The surface covered by the binder was a mostly helical face of a HEPN domain-containing protein from the Bacteroidota/Chlorobiota group. It combined patches of aromatic and aliphatic side chains with glutamates, lysines and a few loop segments. The binder, a 92-residue minibinder, lay against it with its second and third helices. All structures and outcomes here came from computational prediction, and real binding may differ.

Target sequence: MLTKEEHIEYWINSAEEDWKAVYSLLKGKNYVQALFFGHLVLEKISKAIWVKHNESNIPPKIHNILKLLSQTPVNLNQEQQEYLIEVNKFQLEGRYPDYLNNIFKICTLEYTENSLKKIDEIRVCLIKNLL

Starting binder sequence: GEITLEEAKEKVEELAKQAKEILEKIIEKYGDSAKESGLEYPRDRLAAFEQIVKYAEQLEEAGDEEGAIEIYNFAILFVETFIKDLEYEFLQ

The predicted pose of the binder on its target:
């Protein structure tokens, strides 16, 4: 039976592996893919934070980062909260089939680098909450 | 290390089987109630994987082999990530 700390560590380590994938995908010009993993990294860190601050070791089985964080004492500024709404566009579960074609059109290099910069800033902020 | 179109499709097929088997194990352990067991969540992940594969197949059918390989590779990364997470979340 895993301890609360081992559950937290699972999500942190899984997020770190995915963050390495972000860099590899960006280097290969796989922009939509990099942004999908960027969102997933934030989701997993948010699940780690959820486990830290709640009695249960089983976080809600959802993809919405703001909803996860709403059950924690984490405070993000207005700009970060607005961006977390925007980053949901890179979460692919529950989308209609034509969604991928549309999202590929907007993910240029510049858009992707700007988005990943904001994702990294939030990632660093969330990781500090786990320390 | 890039893979060929055939290698990508073979890997996708193997992972699709693994993902389906994991979902079946989850259903066996928790029952088929999506709301009470949270089964909507793993079903959404499998459906997303299938949509990514379908998109790759559309690119292949249109003659865009390089694009198809790229999206098959994405499908592989996508499903490998959540197979590990589903095993942890439901089957540990």
């Amino acid at each position: 039976m895993l301890t609360k700390e081992e559950h937290i560590e699972y999500w942190i380590n899984s997020a770190e592996e995915d963050w390495k994938a972000v860099y590899s995908l960006l280097k290969g010009k796989n922009y939509v893919q990099a942004l999908f993993f960027g969102h997933l990294v934030l989701e997993k860190i948010s699940k780690a934070i959820w486990v830290k601050h709640n009695e249960s070791n089983i976080p809600p089985k959802i993809h919405n980062i703001l909803k996860l964080l709403s059950q924690t004492p984490v405070n993000l500024n207005q700009e970060q909260q607005e961006y977390l709404i925007e980053v949901n566009k890179f979460q692919l579960e529950g989308r209609y089939p034509d969604y991928l074609n549309n999202i590929f059109k907007i993910c240029t290099l510049e858009y992707t680098e700007n988005s990943l910069k904001k994702i990294d800033e939030i990632r660093v902020c969330l990781i500090k909450n786990l320390l | 290390g890039e893979i060929t179109l055939e290698e990508a499709k073979e890997k996708v097929e193997e992972l699709a089987k693994q993902a389906k088997e994991i979902l079946e194990k989850i259903i066996e352990k928790y029952g088929d109630s999506a709301k009470e067991s949270g089964l909507e969540y793993p079903r959404d992940r499998l459906a997303a994987f299938e949509q990514i594969v379908k998109y790759a197949e559309q690119l292949e059918e249109a003659g865009d082999e390089e694009g198809a390989i790229e999206i098959y590779n994405f499908a592989i990364l996508f499903v490998e990530t959540f197979i590990k997470d589903l095993e942890y979340e439901f089957l540990q």

Each round made one mutation in the incumbent, the best binder so far, and the mutation was carried forward only if it improved on that design.

Round 1 made p.Phe74Ile in helix 3, and predicted affinity was lower. The phenylalanine had rested against target Gln33, Phe36 and Leu92, whereas isoleucine met Leu25 and Phe37. Helix 2 also gained contacts with target Glu43 and Glu93 but lost others with Leu100 and Asn101. The smaller, branched side chain apparently could not fill the ring's place.

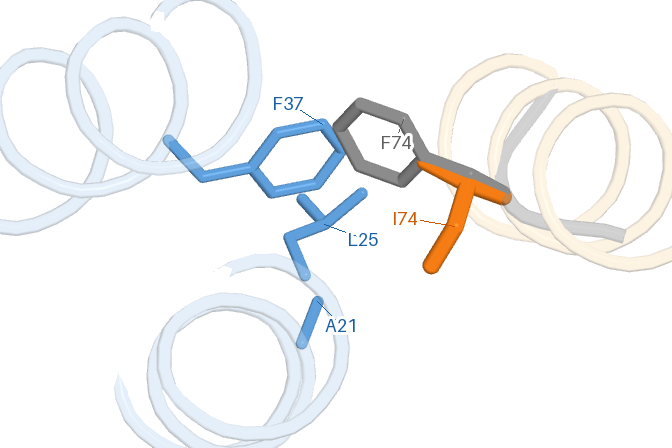
The p.Phe74Ile site by target Ala21, Leu25 and Phe37, with the old binder laid onto the new pose (old side chain gray, new one orange, target residues blue). Dashes in these pictures mark polar contacts in a single prediction; some don't hold up in repeat predictions, and the text doesn't count them.

In round 2, p.Gln92Phe at the binder's C-terminus had a negative predicted effect. Glutamine had only grazed target Leu2 and His7, and phenylalanine settled against Leu2. That added contact did not explain the result.

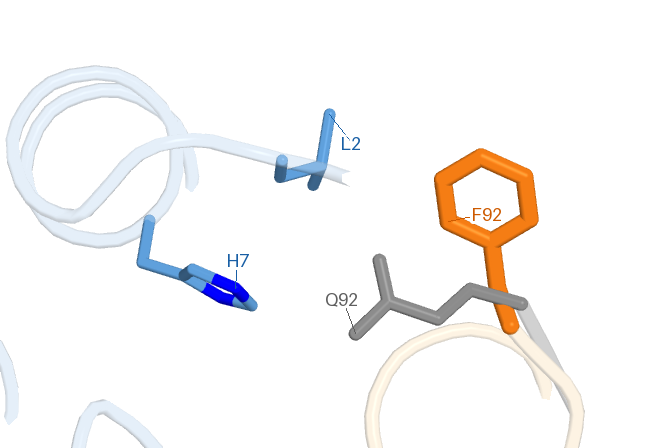
The p.Gln92Phe site beside target Leu2 and His7.

Round 3 tried p.Phe90Arg near the end of helix 3, for a large predicted loss. The ring had lain against target Lys61, and with arginine the binder could not be placed reliably. Trading a nonpolar contact for a positive charge next to a lysine was a plausible cause.

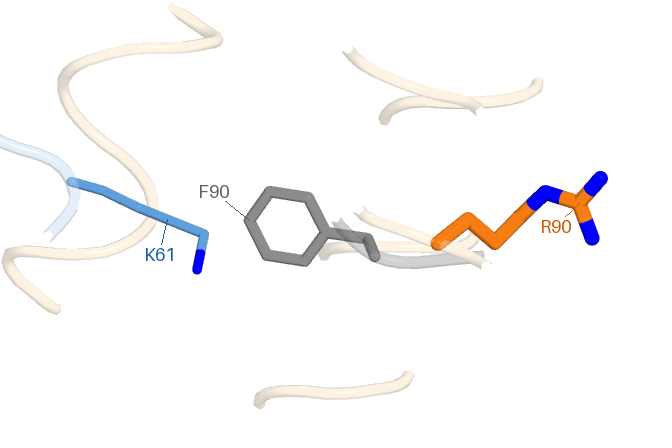
The p.Phe90Arg site with target Lys61.

Round 4 introduced p.Arg43Leu in helix 2, which was predicted to boost binding. Neither side chain made steady contact with the target. Nearby, binder Arg45 lost both its salt bridge to target Glu43 and its unfavorable closeness to Lys47. The contacts gave no clear explanation, though leucine may have helped indirectly by favoring the helix or altering local charge. This variant became the incumbent.

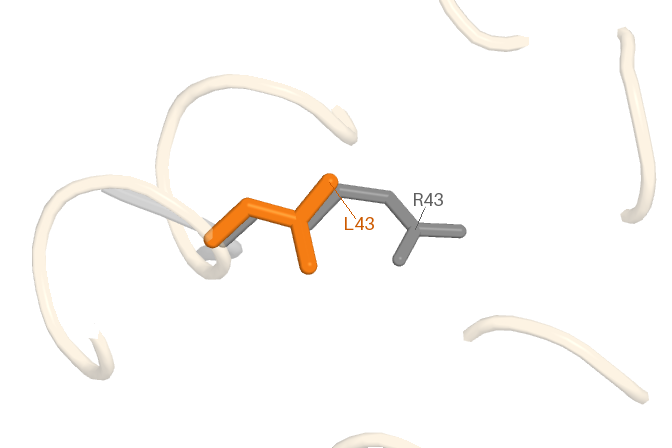
The p.Arg43Leu site, with no target residue near enough to draw.

With p.Tyr41Phe in round 5, predicted affinity was far lower. This helix 2 tyrosine had hydrogen-bonded to target Lys47 while lying along the loop of Lys61, Ile62 and His63. Removing only its hydroxyl left the arrangement of the complex uncertain, suggesting that the polar tip helped anchor the ring.

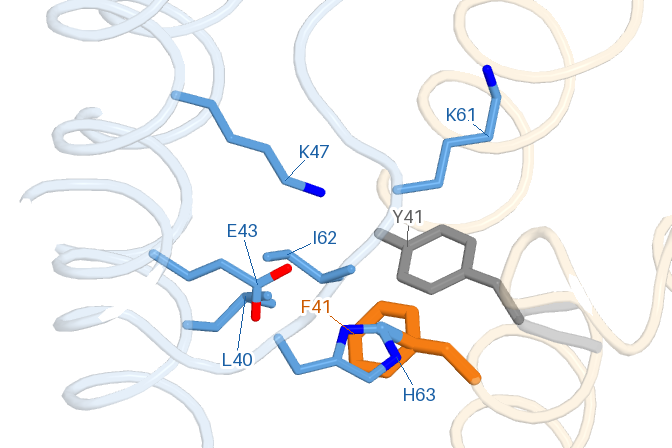
The p.Tyr41Phe site among target Glu43, Lys47, Lys61, Ile62 and His63.

Round 6 made p.Tyr55Arg, farther along helix 2, and was expected to reduce affinity. Tyrosine had touched target Leu100, Asn101 and Phe104. Arginine still reached both hydrophobic residues and hydrogen-bonded to Asn101, while binder Glu70 lost contact with target Asn30. An aromatic ring probably suited this largely nonpolar patch better than a flexible, charged chain.

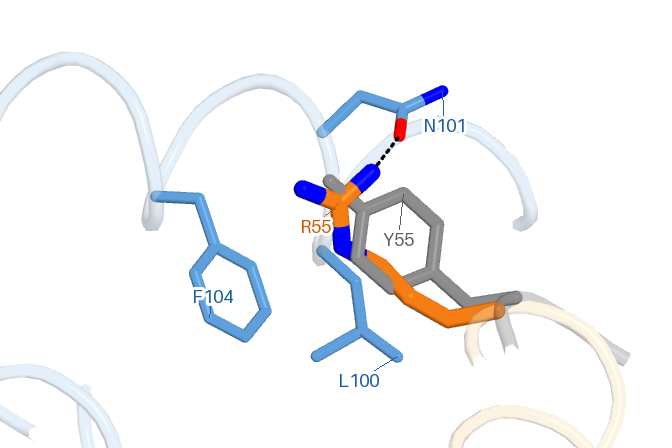
The p.Tyr55Arg site facing target Leu100, Asn101 and Phe104.

In round 7, p.Arg45Gln in helix 2 had a strongly negative predicted effect. In the incumbent, arginine lay against target His63 and formed a salt bridge with Glu93. The shorter, neutral glutamine gave no dependable binding geometry, perhaps because it could not offset the target's acidic groups.

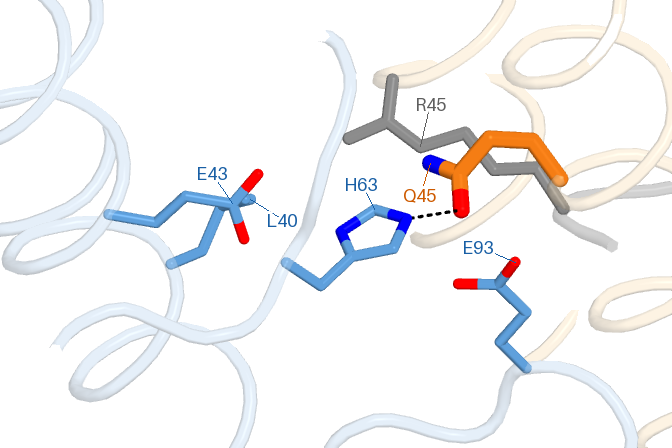
The p.Arg45Gln site with target Leu40, Glu43, His63 and Glu93.

Round 8 tried p.Arg45Tyr at the same position and was predicted to diminish binding sharply. Tyrosine kept the contact with target His63 but not those with Glu93. Binder Ala48 also parted from target Glu93, and binder Phe74 from target Leu92. Bulk alone seemed a poor substitute for arginine's charged tip.

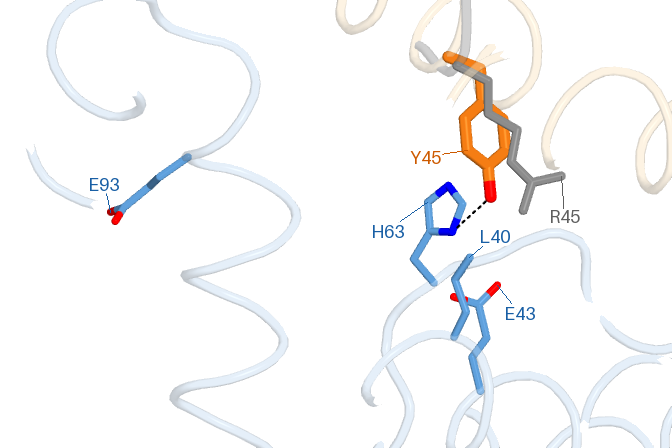
The p.Arg45Tyr site with target Leu40, Glu43, His63 and Glu93.

Round 9 placed p.Asp85Phe in helix 3, and the predicted loss was large. Aspartate had made a hydrogen bond to target Tyr10 and a salt bridge to Lys44. A bulky, nonpolar ring could supply neither, which may be why the variant had no well-defined position on the target.

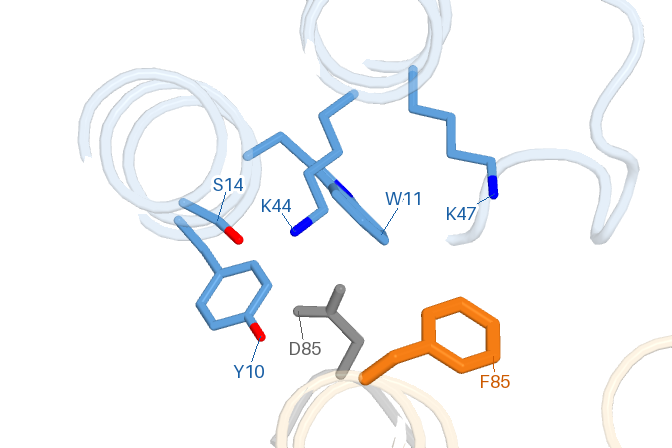
The p.Asp85Phe variant laid onto the earlier pose, near target Tyr10, Trp11, Ser14, Lys44 and Lys47.

In round 10, p.Phe74Trp gave a predicted gain. Tryptophan kept the contacts with target Gln33, Phe36 and Leu92 and added Val32, Leu100 and Phe104. The broader ring probably filled this hydrophobic patch more completely, consistent with the setback from isoleucine. Elsewhere, binder Thr81 gained a hydrogen bond to target Lys44, and binder Arg45 again paired with target Glu43, close to Lys47. Three binder residues lost target partners: Ile52 lost Leu100, Glu70 lost Asn30, and Glu89 lost its salt bridge to Lys47. Trp74 joined Leu43 in the incumbent.

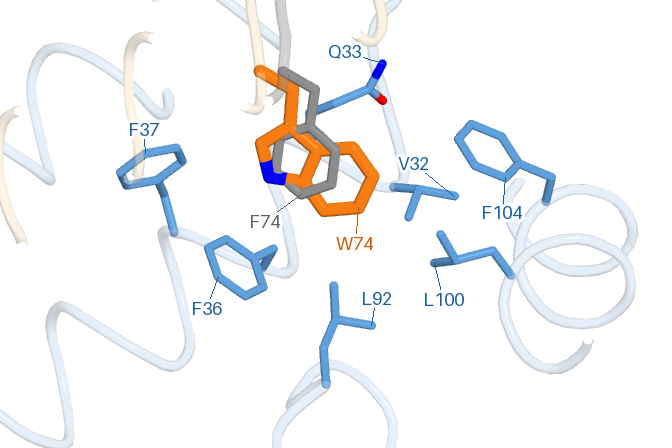
The p.Phe74Trp site amid target Val32, Gln33, Phe36, Leu92, Leu100 and Phe104.

Round 11 followed with p.Trp74Arg, and predicted affinity was much lower. Tryptophan's broad contact with the patch around target Phe36 gave way to a complex that could not be modelled with confidence. Arginine was also large, but burying its charge among nonpolar side chains was probably costly.

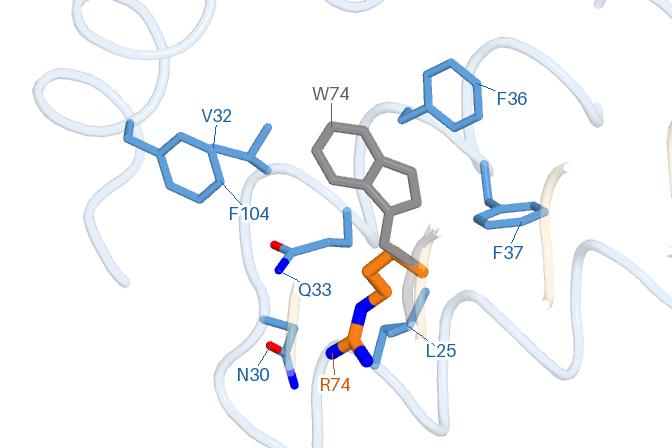
The p.Trp74Arg variant laid onto the earlier pose, near target Val32, Gln33, Phe36, Phe37 and Phe104.

Round 12 made p.Arg45Thr, which was expected to reduce affinity greatly. Arginine by then bridged target Glu43 and Glu93 and hydrogen-bonded to His63. With threonine, the binder's placement was unreliable. Like glutamine and tyrosine, it lacked the combination of reach and positive charge that this acidic site appeared to need.

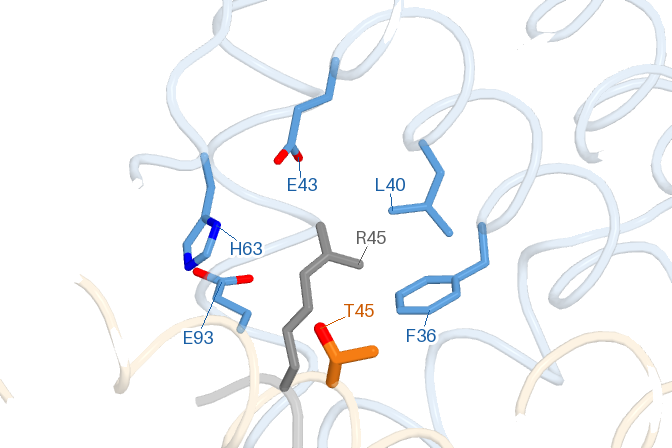
The p.Arg45Thr site near target Phe36, Leu40, Glu43, His63 and Glu93.

For p.Tyr88Phe in round 13, the predicted effect was positive. This helix 3 ring stayed against target Leu2, His7, Tyr10 and Trp11, giving up only a hydrogen bond to His7. That bond may not have repaid the cost of taking a hydroxyl out of water in a largely nonpolar niche. The same substitution had gone the opposite way at binder position 41, where the hydroxyl's partner was a lysine. The incumbent now carried Leu43, Trp74 and Phe88.

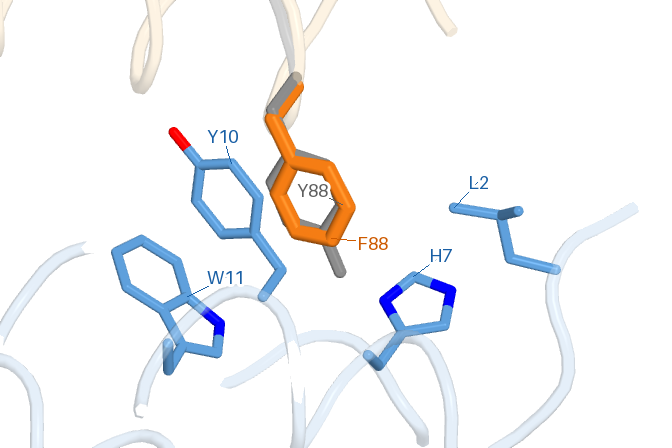
The p.Tyr88Phe site against target Leu2, His7, Tyr10 and Trp11.

Round 14 tried p.Thr81Val in helix 3 and was predicted to diminish binding. Threonine had hydrogen-bonded to target Asp18 and Lys44, but valine only brushed them and Phe37. Binder Asp85 also lost its hydrogen bond to target Ser14. Because valine closely matched threonine in shape, the missing hydroxyl was the likely cause.

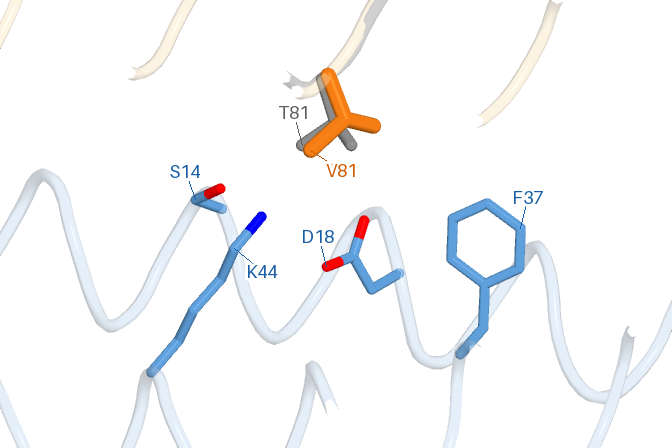
The p.Thr81Val site with target Ser14, Asp18, Phe37 and Lys44.

In round 15, p.Ile71Leu, earlier in helix 3, brought a predicted loss. Both isomers touched target Phe104, although binder Thr81 lost its hydrogen bond to target Asp18. Different branching may have nudged the helix, but the local contacts did not account for the result.

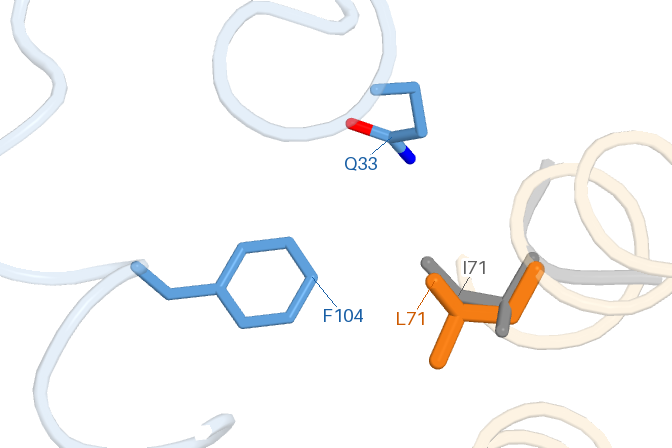
The p.Ile71Leu site beside target Gln33 and Phe104.

Round 16 put p.Gln51Gly into helix 2, and predicted affinity was lower. Glutamine had hydrogen-bonded to the backbone of target Leu92 and Arg95, while glycine scarcely reached Arg95, Pro97 and Leu100. Binder Ala48 and Ile52 also came away from target Leu92. The mutation probably released a tether to this loop, and glycine may have loosened the helix as well.

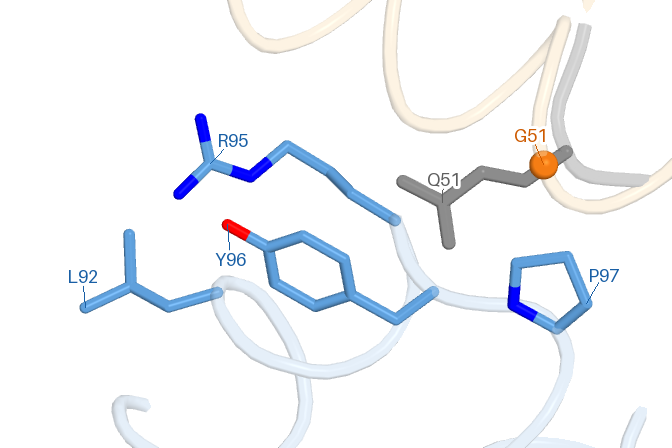
The p.Gln51Gly site along target Leu92, Arg95, Tyr96 and Pro97.

The predicted effect of p.Tyr41Lys in round 17 was strongly negative. Without the tyrosine that bonded to target Lys47 and covered Lys61 through His63, no trustworthy complex emerged. Lysine removed the ring and brought a positive charge near two target lysines. Together with the phenylalanine result, this suggested a need for a hydroxyl presented on an aromatic ring.

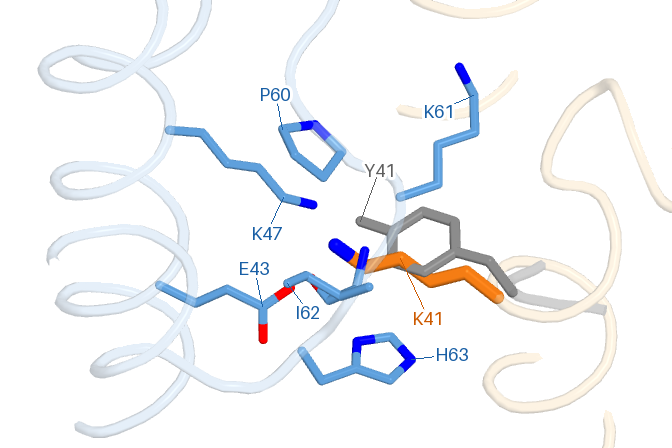
The p.Tyr41Lys variant laid onto the earlier pose, near target Glu43, Lys47, Lys61, Ile62 and His63.

Round 18 made p.Phe78Met in helix 3 and left predicted affinity about the same. Phenylalanine had touched target Phe36 and Leu40, and methionine kept only Phe36. Binder Ile52 and Phe82 picked up target Leu100 and Phe36, respectively, while binder Arg45 lost its hydrogen bond to target His63. These shifts seemed to cancel, and the incumbent stayed.

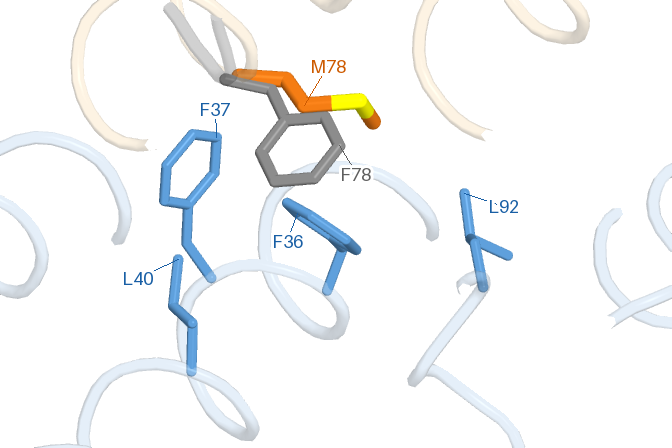
The p.Phe78Met site with target Phe36, Phe37, Leu40 and Leu92.

In round 19, p.Ala48Glu in helix 2 had an essentially neutral predicted effect. Glutamate kept alanine's contacts with target Leu92 and Glu93 and added hydrogen bonds to their backbone. Binder Tyr41 gained a contact with target Glu43, and binder Arg45 a hydrogen bond to target His39. However, target Glu93 lost its salt bridge with binder Arg45 and sat close to the like charge of binder Asp44. Poorer charge pairing may have offset the new bonds, and the mutation was not kept.

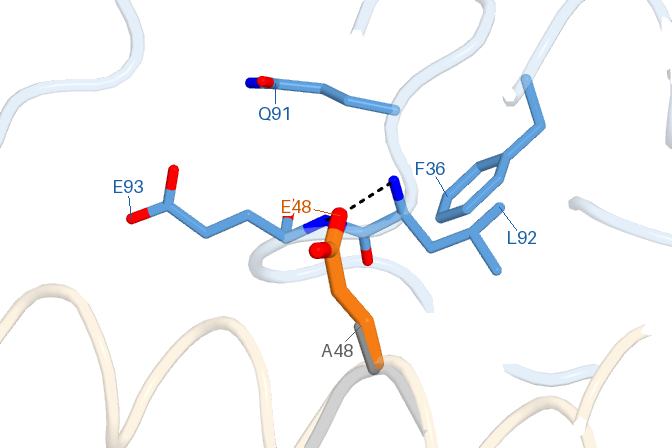
The p.Ala48Glu site next to target Phe36, Gln91, Leu92 and Glu93.

The best design overall carried p.Arg43Leu, p.Phe74Trp and p.Tyr88Phe. Its interface was modelled with confidence, and its predicted affinity was far higher than that of the starting binder.

Final binder sequence: GEITLEEAKEKVEELAKQAKEILEKIIEKYGDSAKESGLEYPLDRLAAFEQIVKYAEQLEEAGDEEGAIEIYNWAILFVETFIKDLEFEFLQ

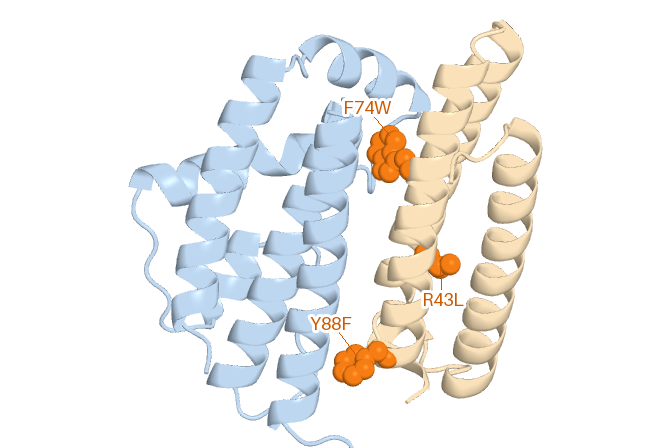
The whole final complex, with the target pale blue, the binder pale orange and the side chains changed by p.Arg43Leu, p.Phe74Trp and p.Tyr88Phe as orange spheres.

On the target's nonpolar surfaces, the predictions favored aromatic binder residues: Trp74 in the patch around target Phe36, Phe88 beside target Tyr10 and Trp11, Tyr55 over target Leu100 and Phe104, and Phe90 along target Lys61. They also preferred isoleucine to leucine at binder position 71 and, away from direct contact, leucine to arginine at 43. Methionine at 78 and glutamate at 48 were tolerated without benefit.

At the polar sites, they favored closely matched partners: binder Arg45 between target Glu43 and Glu93, the hydroxyl of binder Tyr41 at target Lys47, binder Thr81 and Asp85 around target Lys44, and binder Gln51 on the backbone of the target's loop. The changes most to avoid, judging by the predicted losses, were replacing binder Tyr41, Arg45 or Asp85 and putting a positive charge in place of the rings at binder positions 74 and 90.